# Reading the interface of a minibinder against a YhcH/YjgK/YiaL protein

The surface this binder covers is a stretch of β-strands bordered by loops, with charged side chains scattered among nonpolar ones. It belongs to a YhcH/YjgK/YiaL family protein from Verrucomicrobiota, and the binder is a helical miniprotein of 77 residues.

Target sequence: MIVDHISNWKSYSLGEAWEKAFGFLETLSVDAEEKEYPIDGDAIFARVMSYPTKVETDPTAVLEAHRKYVDIQMALVESERIAVYPTHEMVTKDTYDAERDVEFFEYKEPGKLQLSMYPGTFAVLFPQDAHMPQLFTEREGAVVKKVVVKVLAERLRG

Starting binder: GRKGNEADARLMKVYKEVMKRLKKDPNDFSGVNEEVREFMIEVDEAKIAQLEKQPFPSSNTVKAIEFLKDIVRKLKQ

The two are predicted to dock like this:
Amino acid sequence: MIVDHISNWKSYSLGEAWEKAFGFLETLSVDAEEKEYPIDGDAIFARVMSYPTKVETDPTAVLEAHRKYVDIQMALVESERIAVYPTHEMVTKDTYDAERDVEFFEYKEPGKLQLSMYPGTFAVLFPQDAHMPQLFTEREGAVVKKVVVKVLAERLRG
Amino acid sequence: GRKGNEADARLMKVYKEVMKRLKKDPNDFSGVNEEVREFMIEVDEAKIAQLEKQPFPSSNTVKAIEFLKDIVRKLKQ
């Protein structure tokens, strides 16, 4: 897991895929259309979305991990909290779906590590970083607008 | 009003406890009386409607909608 401000993205040497992803993120407007954006074929793409934020005990707060893609997540408007767990410690609820690149887990306890995602803060969530997004920071029900860049995990090895 | 606001606050506390229980066991409707059942349907349907406004929902959001719809279906039996 990496958490930093977007202004520091060049301090990382993670190769061409990293540079393409952040090149896109640096040009992205806060009023960008909520859709899927191609960046580099199937290797790198982004999604812009918004949703109301919730409490951890809300049954719609879902714990997930990915295997094929790494997530680079950044808030654009308002904020959210992301609870993070080691994937290997989680109990599978829904087995891995290779078409959607997602596995869902049972939530047993409050998150051990929690990220407050404000505009300009990014988080890199690897396959070992199970995460539960959509949690509120200051006000339950506040609507966050965010971007998620999906990068093939093999492309971030350098 | 005050009466409606007070009743909603109590029902919301019960709702959250029941939904927390249902997250662990989606068939555990123990203690859900008619008043709670009606309130839960209203709240969950409003949540579904709000979530369904997303044009490109994440897998997380899709899973959340599926769960809520399953609960509403069971409550309406």
């Amino acid at each position: 897991m990496i958490v930093d401000h977007i202004s520091n993205w060049k301090s990382y040497s993670l190769g061409e895929a990293w540079e393409k992803a952040f090149g896109f993120l640096e040009t992205l407007s806060v009023d960008a259309e909520e859709k899927e954006y191609p960046i580099d074929g199937d290797a790198i793409f982004a999604r812009v979305m918004s949703y109301p934020t919730k409490v951890e005990t809300d049954p719609t707060a879902v714990l997930e991990a990915h295997r094929k893609y790494v997530d680079i997540q950044m808030a654009l408007v308002e904020s959210e909290r992301i609870a993070v767990y080691p994937t290997h410690e989680m109990v599978t609820k829904d087995t891995y779906d290779a078409e959607r690149d997602v596995e869902f887990f049972e939530y047993k306890e409050p998150g051990k590590l929690q990220l407050s995602m404000y505009p300009g803060t990014f988080a890199v969530l690897f396959p070992q970083d199970a995460h539960m997004p959509q949690l509120f920071t200051e006000r339950e029900g506040a609507v966050v607008k965010k971007v998620v860049v999906k990068v093939l995990a093999e492309r971030l090895r350098g | 009003g005050r009466k409606g606001n007070e009743a909603d606050a109590r029902l919301m506390k019960v709702y959250k406890e029941v939904m927390k229980r249902l997250k662990k066991d989606p068939n555990d409707f123990s203690g859900v009386n008619e008043e709670v059942r009606e309130f839960m349907i209203e709240v969950d349907e409003a949540k579904i409607a709000q979530l369904e406004k997303q044009p490109f929902p994440s897998s997380n959001t899709v899973k959340a909608i599926e769960f809520l719809k399953d609960i509403v279906r069971k409550l309406k039996q």

All structures and outcomes here are computed, by assessing predicted interfaces, and none is measured. Each step makes one or more replacements in the reference, meaning the best design so far, and is compared with it.

## Step 1: K16N/K23Y

In the binder's first helix, Lys16 forms a salt bridge with target Glu140. Binder Lys23 hydrogen-bonds to the target backbone at Glu56, Asp58 and Ala61 and lies against target Pro59 and Tyr107. What happens with asparagine and tyrosine in their places?

The pair ranks worse, and the starting design remains the reference. The variant cannot be placed reliably on the target, so its contacts are unknown. Tyrosine probably cannot mimic an ammonium group held by several backbone carbonyls, but removing Lys16 may also matter.

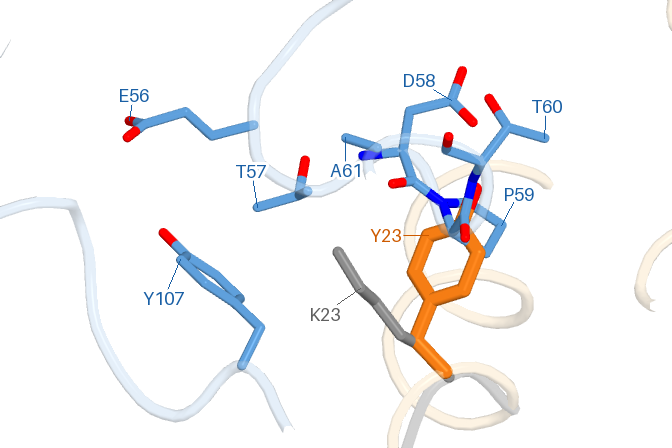
K23Y is laid onto the starting pose beside target Glu56 to Ala61 and Tyr107, with the old side chain gray, the new one orange and target residues blue. The close-ups each come from a single predicted structure, whose polar contacts are dashed; the discussion ignores those that don't recur across predictions.

## Step 2: S58E/S59P

Binder Ser58, in the loop before the third helix, only grazes target Met49 and Gln134, while binder Ser59 opens that helix against target Val102. How do glutamate and proline fare here?

The design ranks far better and becomes the reference. Glu58 forms salt bridges with target Arg47 and Lys150 and rests on Met49, though it also nears the target's negative Asp71. The proline keeps the Val102 contact. The new charge pairs plausibly drive the gain, and proline may steady the start of the helix, but neither replacement is tested alone.

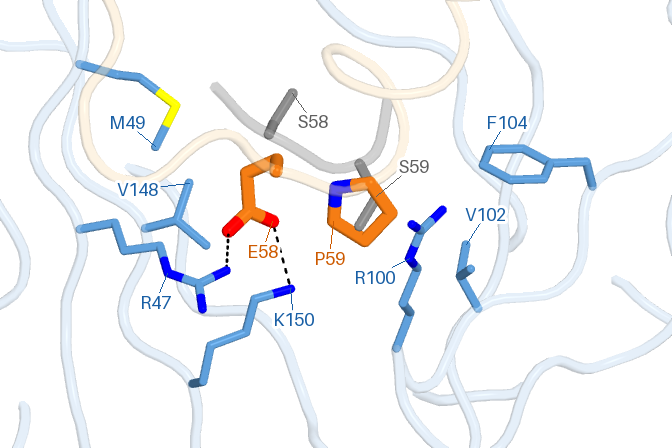
S58E/S59P is shown with target residues including Arg47, Met49, Val102 and Lys150.

## Step 3: N60S

Early in the third helix, binder Asn60 hydrogen-bonds to target Glu64 and Gln134 and sits against Glu64. What does shortening it to serine do?

The replacement is predicted to be harmful and is dropped. Ser60 keeps the bond to Glu64 but loses the one to Gln134, perhaps because a short hydroxyl group cannot span both partners as an amide does.

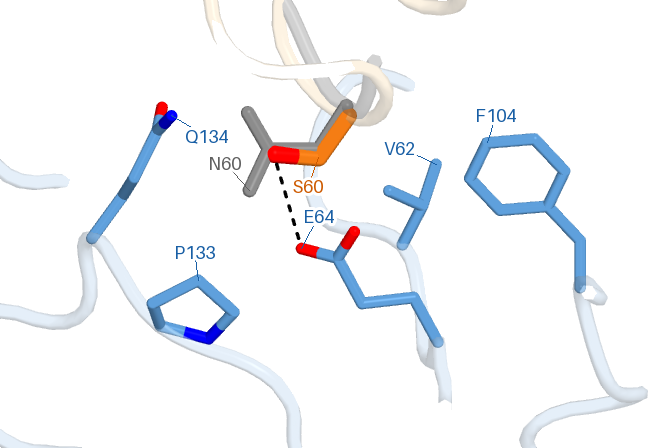
N60S appears among target residues including Glu64, Pro133 and Gln134.

## Step 4: V62S

Binder Val62, in the third helix, makes only glancing contact with target Arg100. How does a small polar serine compare?

It ranks worse, so valine stays. Ser62 gains a hydrogen bond to Arg100, but binder Asn60 loses its bond to target Gln134, and binder Phe56 parts from target Arg47. A probably exposed hydrogen bond may be worth less than nonpolar bulk that helps seat the helix.

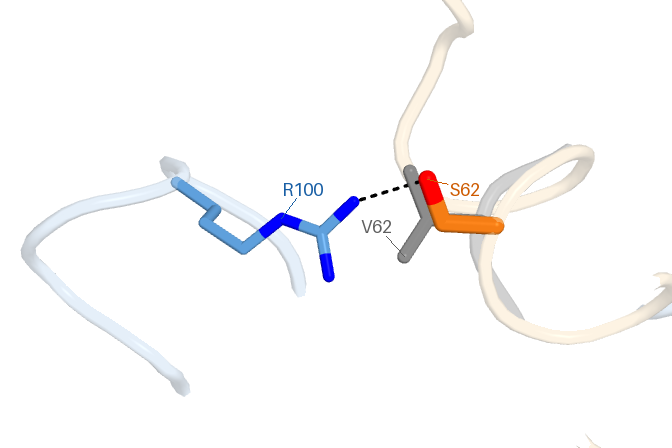
V62S is drawn beside target Arg100.

## Step 5: Q50D

Gln50, in the binder's second helix, leans on target Pro52. What follows from a shorter, negatively charged aspartate?

The variant is a better predicted binder and is carried forward as the reference. Asp50 has no lasting contact with the target, so the contacts do not explain the gain.

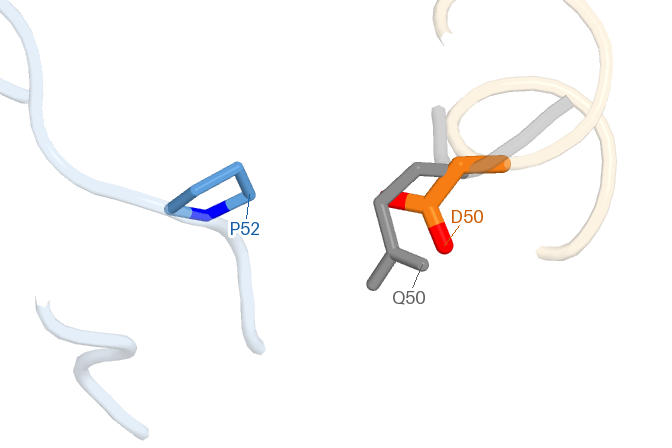
Q50D is shown with target Pro52.

## Step 6: N60F

Binder Asn60 still links target Glu64 and Gln134 through hydrogen bonds. How does the design respond to an aromatic ring there?

It ranks worse, and the reference is unchanged. Phe60 touches target Tyr51, Glu64, Pro133 and Gln134, but both hydrogen bonds are gone, and binder Glu58 now lies near the like charge of target Glu64. Covering polar groups without bonding to them probably costs more than the wider contact returns.

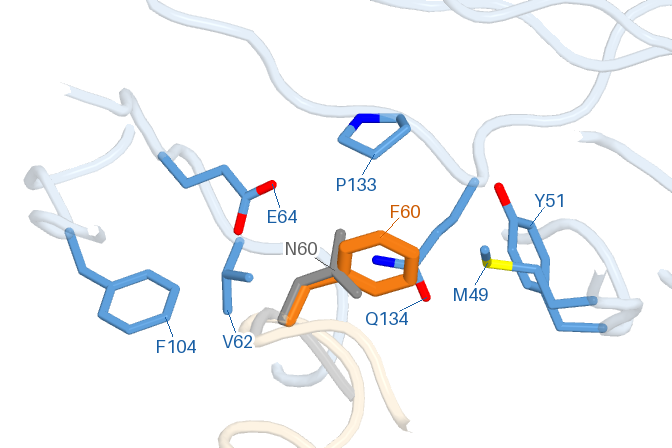
N60F is drawn among target residues including Tyr51, Glu64, Pro133 and Gln134.

## Step 7: D50V/F56R

Binder Asp50 has no regular partner, while Phe56, in the binder's loop, lies across target Lys35, Glu36 and Arg47. What do valine and arginine bring?

Together they are predicted to be harmful, and neither is kept. Val50 just brushes target Pro52. Arg56 forms a salt bridge with Glu36, and its backbone hydrogen-bonds to Arg47. These polar links may not repay the loss of the ring, though giving up the favorable Asp50 could also account for the result.

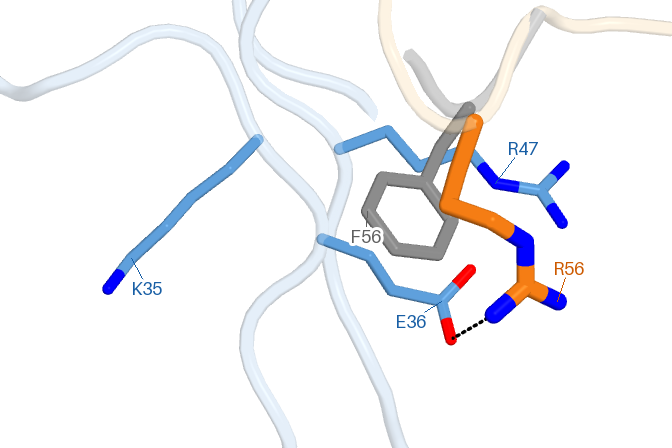
F56R appears with target Lys35, Glu36 and Arg47.

## Step 8: E58N/N60V

Binder Glu58 pairs with target Arg47 and Lys150, close to target Asp71, and binder Asn60 bonds to target Glu64 and Gln134. Where does a design with asparagine and valine at these positions rank?

It ranks far worse and is set aside. Asn58 merely skims target Met49, and Val60 rests on target Val62. The salt bridges and hydrogen bonds of both positions vanish together, which likely explains the size of the drop, although their shares cannot be separated.

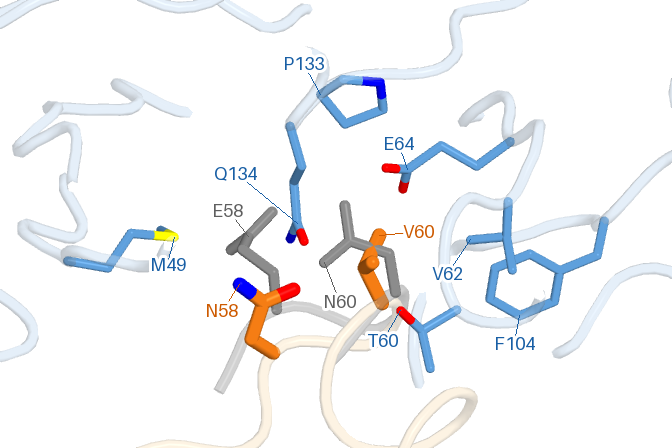
E58N/N60V is shown with target residues including Met49, Val62, Glu64 and Gln134.

## Step 9: P57V/P59I

Binder Pro57, in the loop, lightly meets target Arg47, and binder Pro59 sits on target Val102. What if both prolines become branched nonpolar residues?

The result is a far poorer predicted binder, so both prolines stay. No dependable bound arrangement emerges from which to read contacts. Because proline restricts the backbone, one or both may hold the turn that presents binder Glu58 and Asn60 to the target.

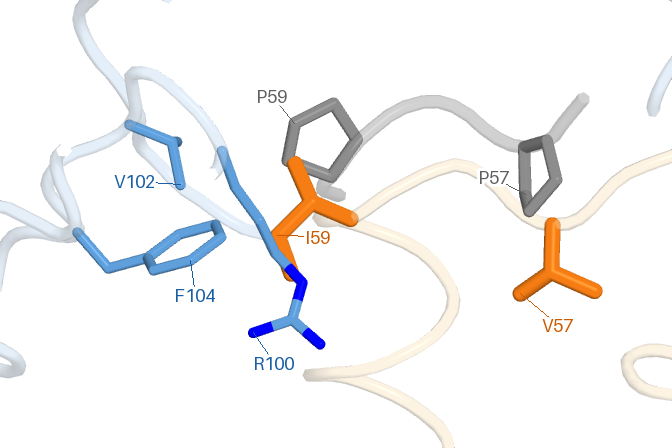
P57V/P59I is drawn with target Arg100, Val102 and Phe104.

## Step 10: F67I

Farther along the third helix, binder Phe67 contacts Pro59 in a loop of the target. What is the effect of trading its ring for isoleucine?

The replacement is predicted to be helpful and joins the reference. Ile67 meets both Pro59 and Thr60 of the target. Elsewhere, binder Glu58 settles against target Arg47, while binder Phe56 leaves target Lys35. A compact, branched side chain seems to fit this loop better than a flat ring.

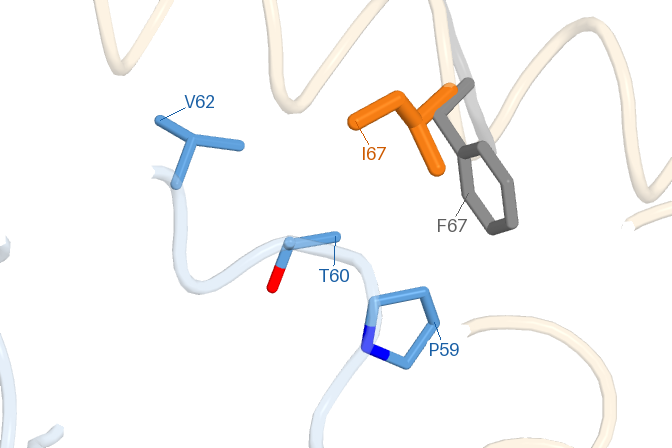
F67I appears beside target Pro59, Thr60 and Val62.

## Step 11: V62I

In the current reference, binder Val62 rests against target Arg100. Does the extra carbon of isoleucine change anything?

The design ranks about the same, and valine is retained. Ile62 lies against Arg100 too, and binder Phe56 regains target Lys35. Taken with the serine result, this suggests that the position favors a branched nonpolar residue and that valine is large enough.

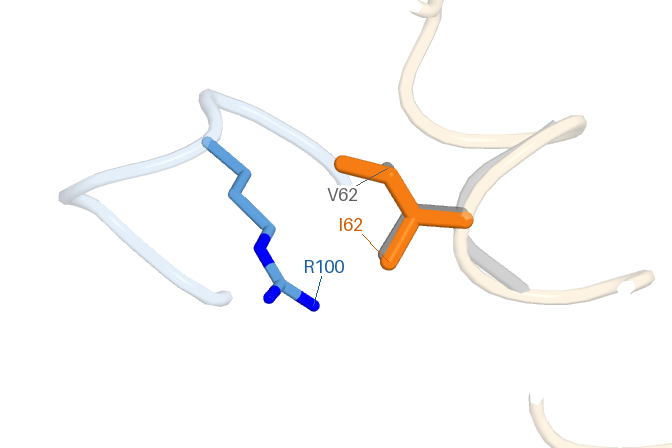
V62I is shown next to target Arg100.

## Step 12: R10E/K20A

In the binder's first helix, Arg10 has no persistent target contact, and Lys20 lies along target Thr57. What comes of reversing the first charge and trimming the second residue to alanine?

The pair is predicted to be harmless but brings no gain, so the reference stands. Glu10 also finds no partner, and Ala20 scarcely reaches Thr57. Both positions appear to contribute little, unless their effects cancel.

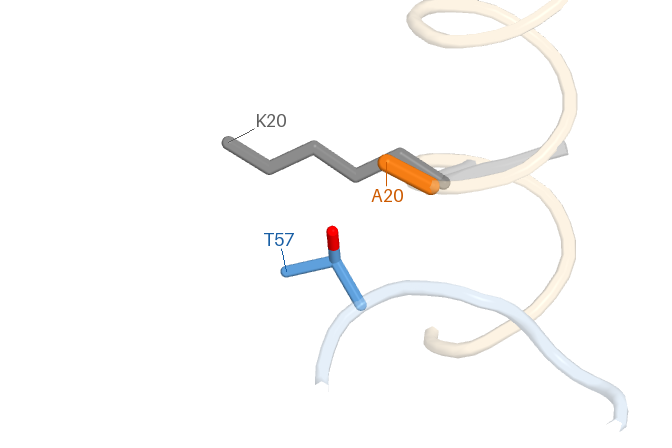
K20A is drawn with target Thr57.

## Step 13: K63L/I67F

In the third helix, binder Lys63 forms a salt bridge with target Asp94 and lies on target Phe104, while binder Ile67 meets target Pro59 and Thr60. How do leucine and a return to phenylalanine perform?

They rank far worse and are discarded. Leu63 touches target Val62 and Phe104 but cannot pair with Asp94, and Phe67 misses Thr60. The links from binder Glu58 to target Lys150 and from binder Asn60 to target Gln134 also disappear. Undoing step 10 presumably explains part of the fall, and losing the lysine's charge may add to it.

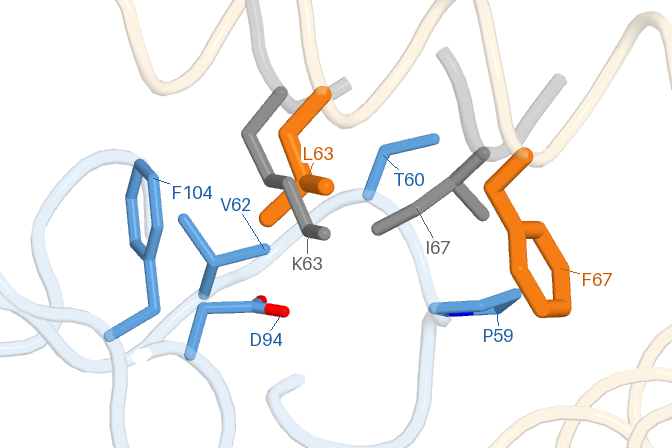
K63L/I67F appears with target Pro59, Thr60, Val62, Asp94 and Phe104.

## Step 14: E66L

Binder Glu66, on the third helix, makes a salt bridge with target Arg100. What happens when uncharged leucine takes its place?

The ranking is essentially unchanged, and Glu66 stays. Leu66 has no consistent contact with the target. The salt bridge therefore seems to be worth little, as is common for charge pairs exposed to water.

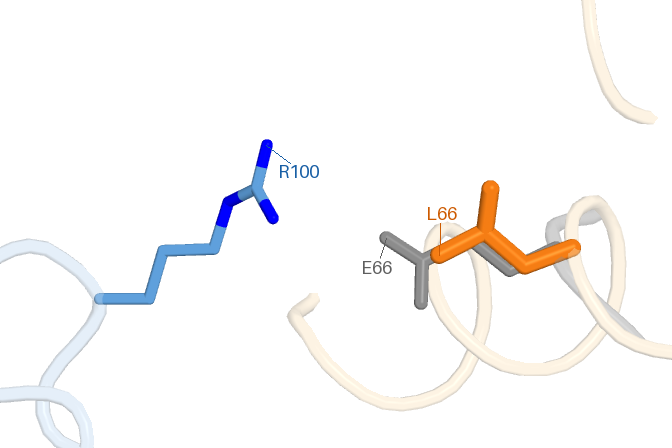
E66L is shown with target Arg100.

## Step 15: N60S

Binder Asn60 bonds to target Glu64 and Gln134 as it does in step 3, but the reference now carries Asp50 and Ile67. How does serine fare in this setting?

Here it is predicted to be harmless, ranking about level with the reference, which keeps asparagine. Ser60 again bonds only to Glu64. Binder Gln54 gains a hydrogen bond to the backbone of target Ser50, and binder Phe56 and Glu58 reach target Lys35 and Val148 respectively, while some contact with target Arg47 and Arg100 is lost. These shifts may offset the missing Gln134 bond, whose value seems to depend on context.

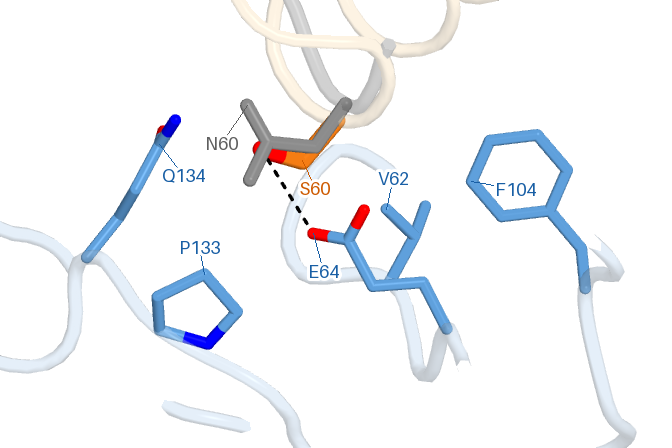
N60S is drawn with target residues including Val62, Glu64 and Gln134.

## Step 16: K20A

Binder Lys20 runs alongside target Thr57. What does alanine do here when binder Arg10 is left alone?

The variant is an equally good predicted binder, or nearly so, and the reference does not change. Ala20 retains only a faint contact with Thr57. In agreement with step 12, the long lysine side chain appears dispensable.

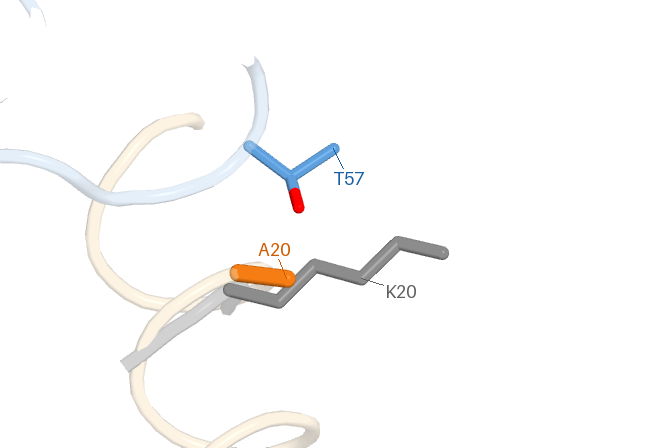
K20A appears beside target Thr57.

## Step 17: N60W/K63Y

Binder Asn60 bonds to target Glu64 and Gln134, and binder Lys63 pairs with target Asp94 while touching target Phe104. What is the result of placing large aromatics at both positions?

The combination is predicted to be harmful and is not kept. Trp60 lies against target Tyr51 and Gln134 without the former hydrogen bonds. Tyr63 contacts target Val62, Lys93, Asp94 and Phe104, with a hydrogen bond to Asp94 in place of the salt bridge. Binder Glu66 and Ile67 lose target Arg100 and Thr60 respectively. The rings may displace the helix as well as weaken its polar pairing, though neither can be singled out.

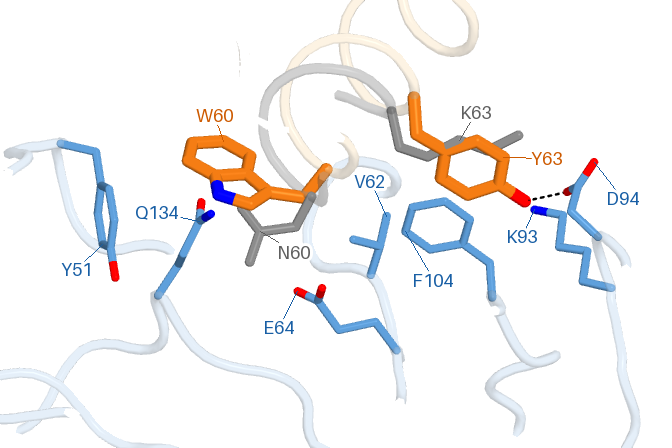
N60W/K63Y is shown among target residues including Tyr51, Glu64, Asp94, Phe104 and Gln134.

## Step 18: E66Y

Binder Glu66 remains paired with target Arg100. How does tyrosine, whose ring can stack on arginine, compare?

It ranks about the same, leaving the reference as it is. Tyr66 forms no stable contact with Arg100 or any other target residue. As with leucine, the salt bridge goes at no evident cost, which suggests a peripheral position.

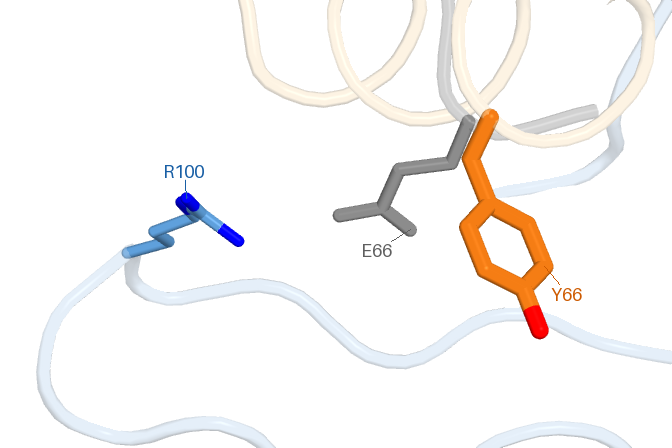
E66Y is drawn with target Arg100.

## The resulting design

The best design overall is the reference from step 10. It carries Q50D/S58E/S59P/F67I, ranks far better than the start and has a confidently predicted interface.

Final binder: GRKGNEADARLMKVYKEVMKRLKKDPNDFSGVNEEVREFMIEVDEAKIADLEKQPFPEPNTVKAIEILKDIVRKLKQ

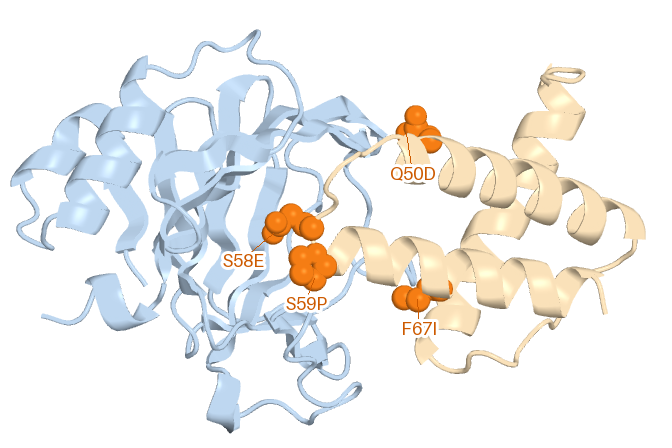
The whole final complex is shown with the target pale blue, the binder pale orange and the side chains of Q50D/S58E/S59P/F67I as orange spheres.

## What this target wants from a binder

The predictions favor a binder whose loop and third helix match the target's charged and polar groups. Binder Glu58 pairs with target Arg47 and Lys150, binder Asn60 bonds to target Glu64 and Gln134, and binder Lys63 meets target Asp94. Serine can stand in at position 60, but only in one of the two settings tried. The better-ranked designs also keep binder Pro57 and Pro59 at the turn, Phe56 just before it, and Lys16 and Lys23 in the first helix. Apart from position 60, the evidence for all of these comes from paired replacements.

Modest, branched nonpolar side chains are favored at binder position 62, where valine or isoleucine meets target Arg100, and at 67, where isoleucine meets target Pro59 and Thr60. Aspartate is preferred to glutamine at binder position 50, for no reason visible in the contacts. Binder positions 10, 20 and 66 tolerate the replacements tried.

The predictions disfavor an aromatic ring at binder position 60, serine at 62, and the combinations that remove both prolines or the charges at 58, 63, or 16 and 23. On this surface, touching more of the target is not expected to make up for losing well-matched polar partners.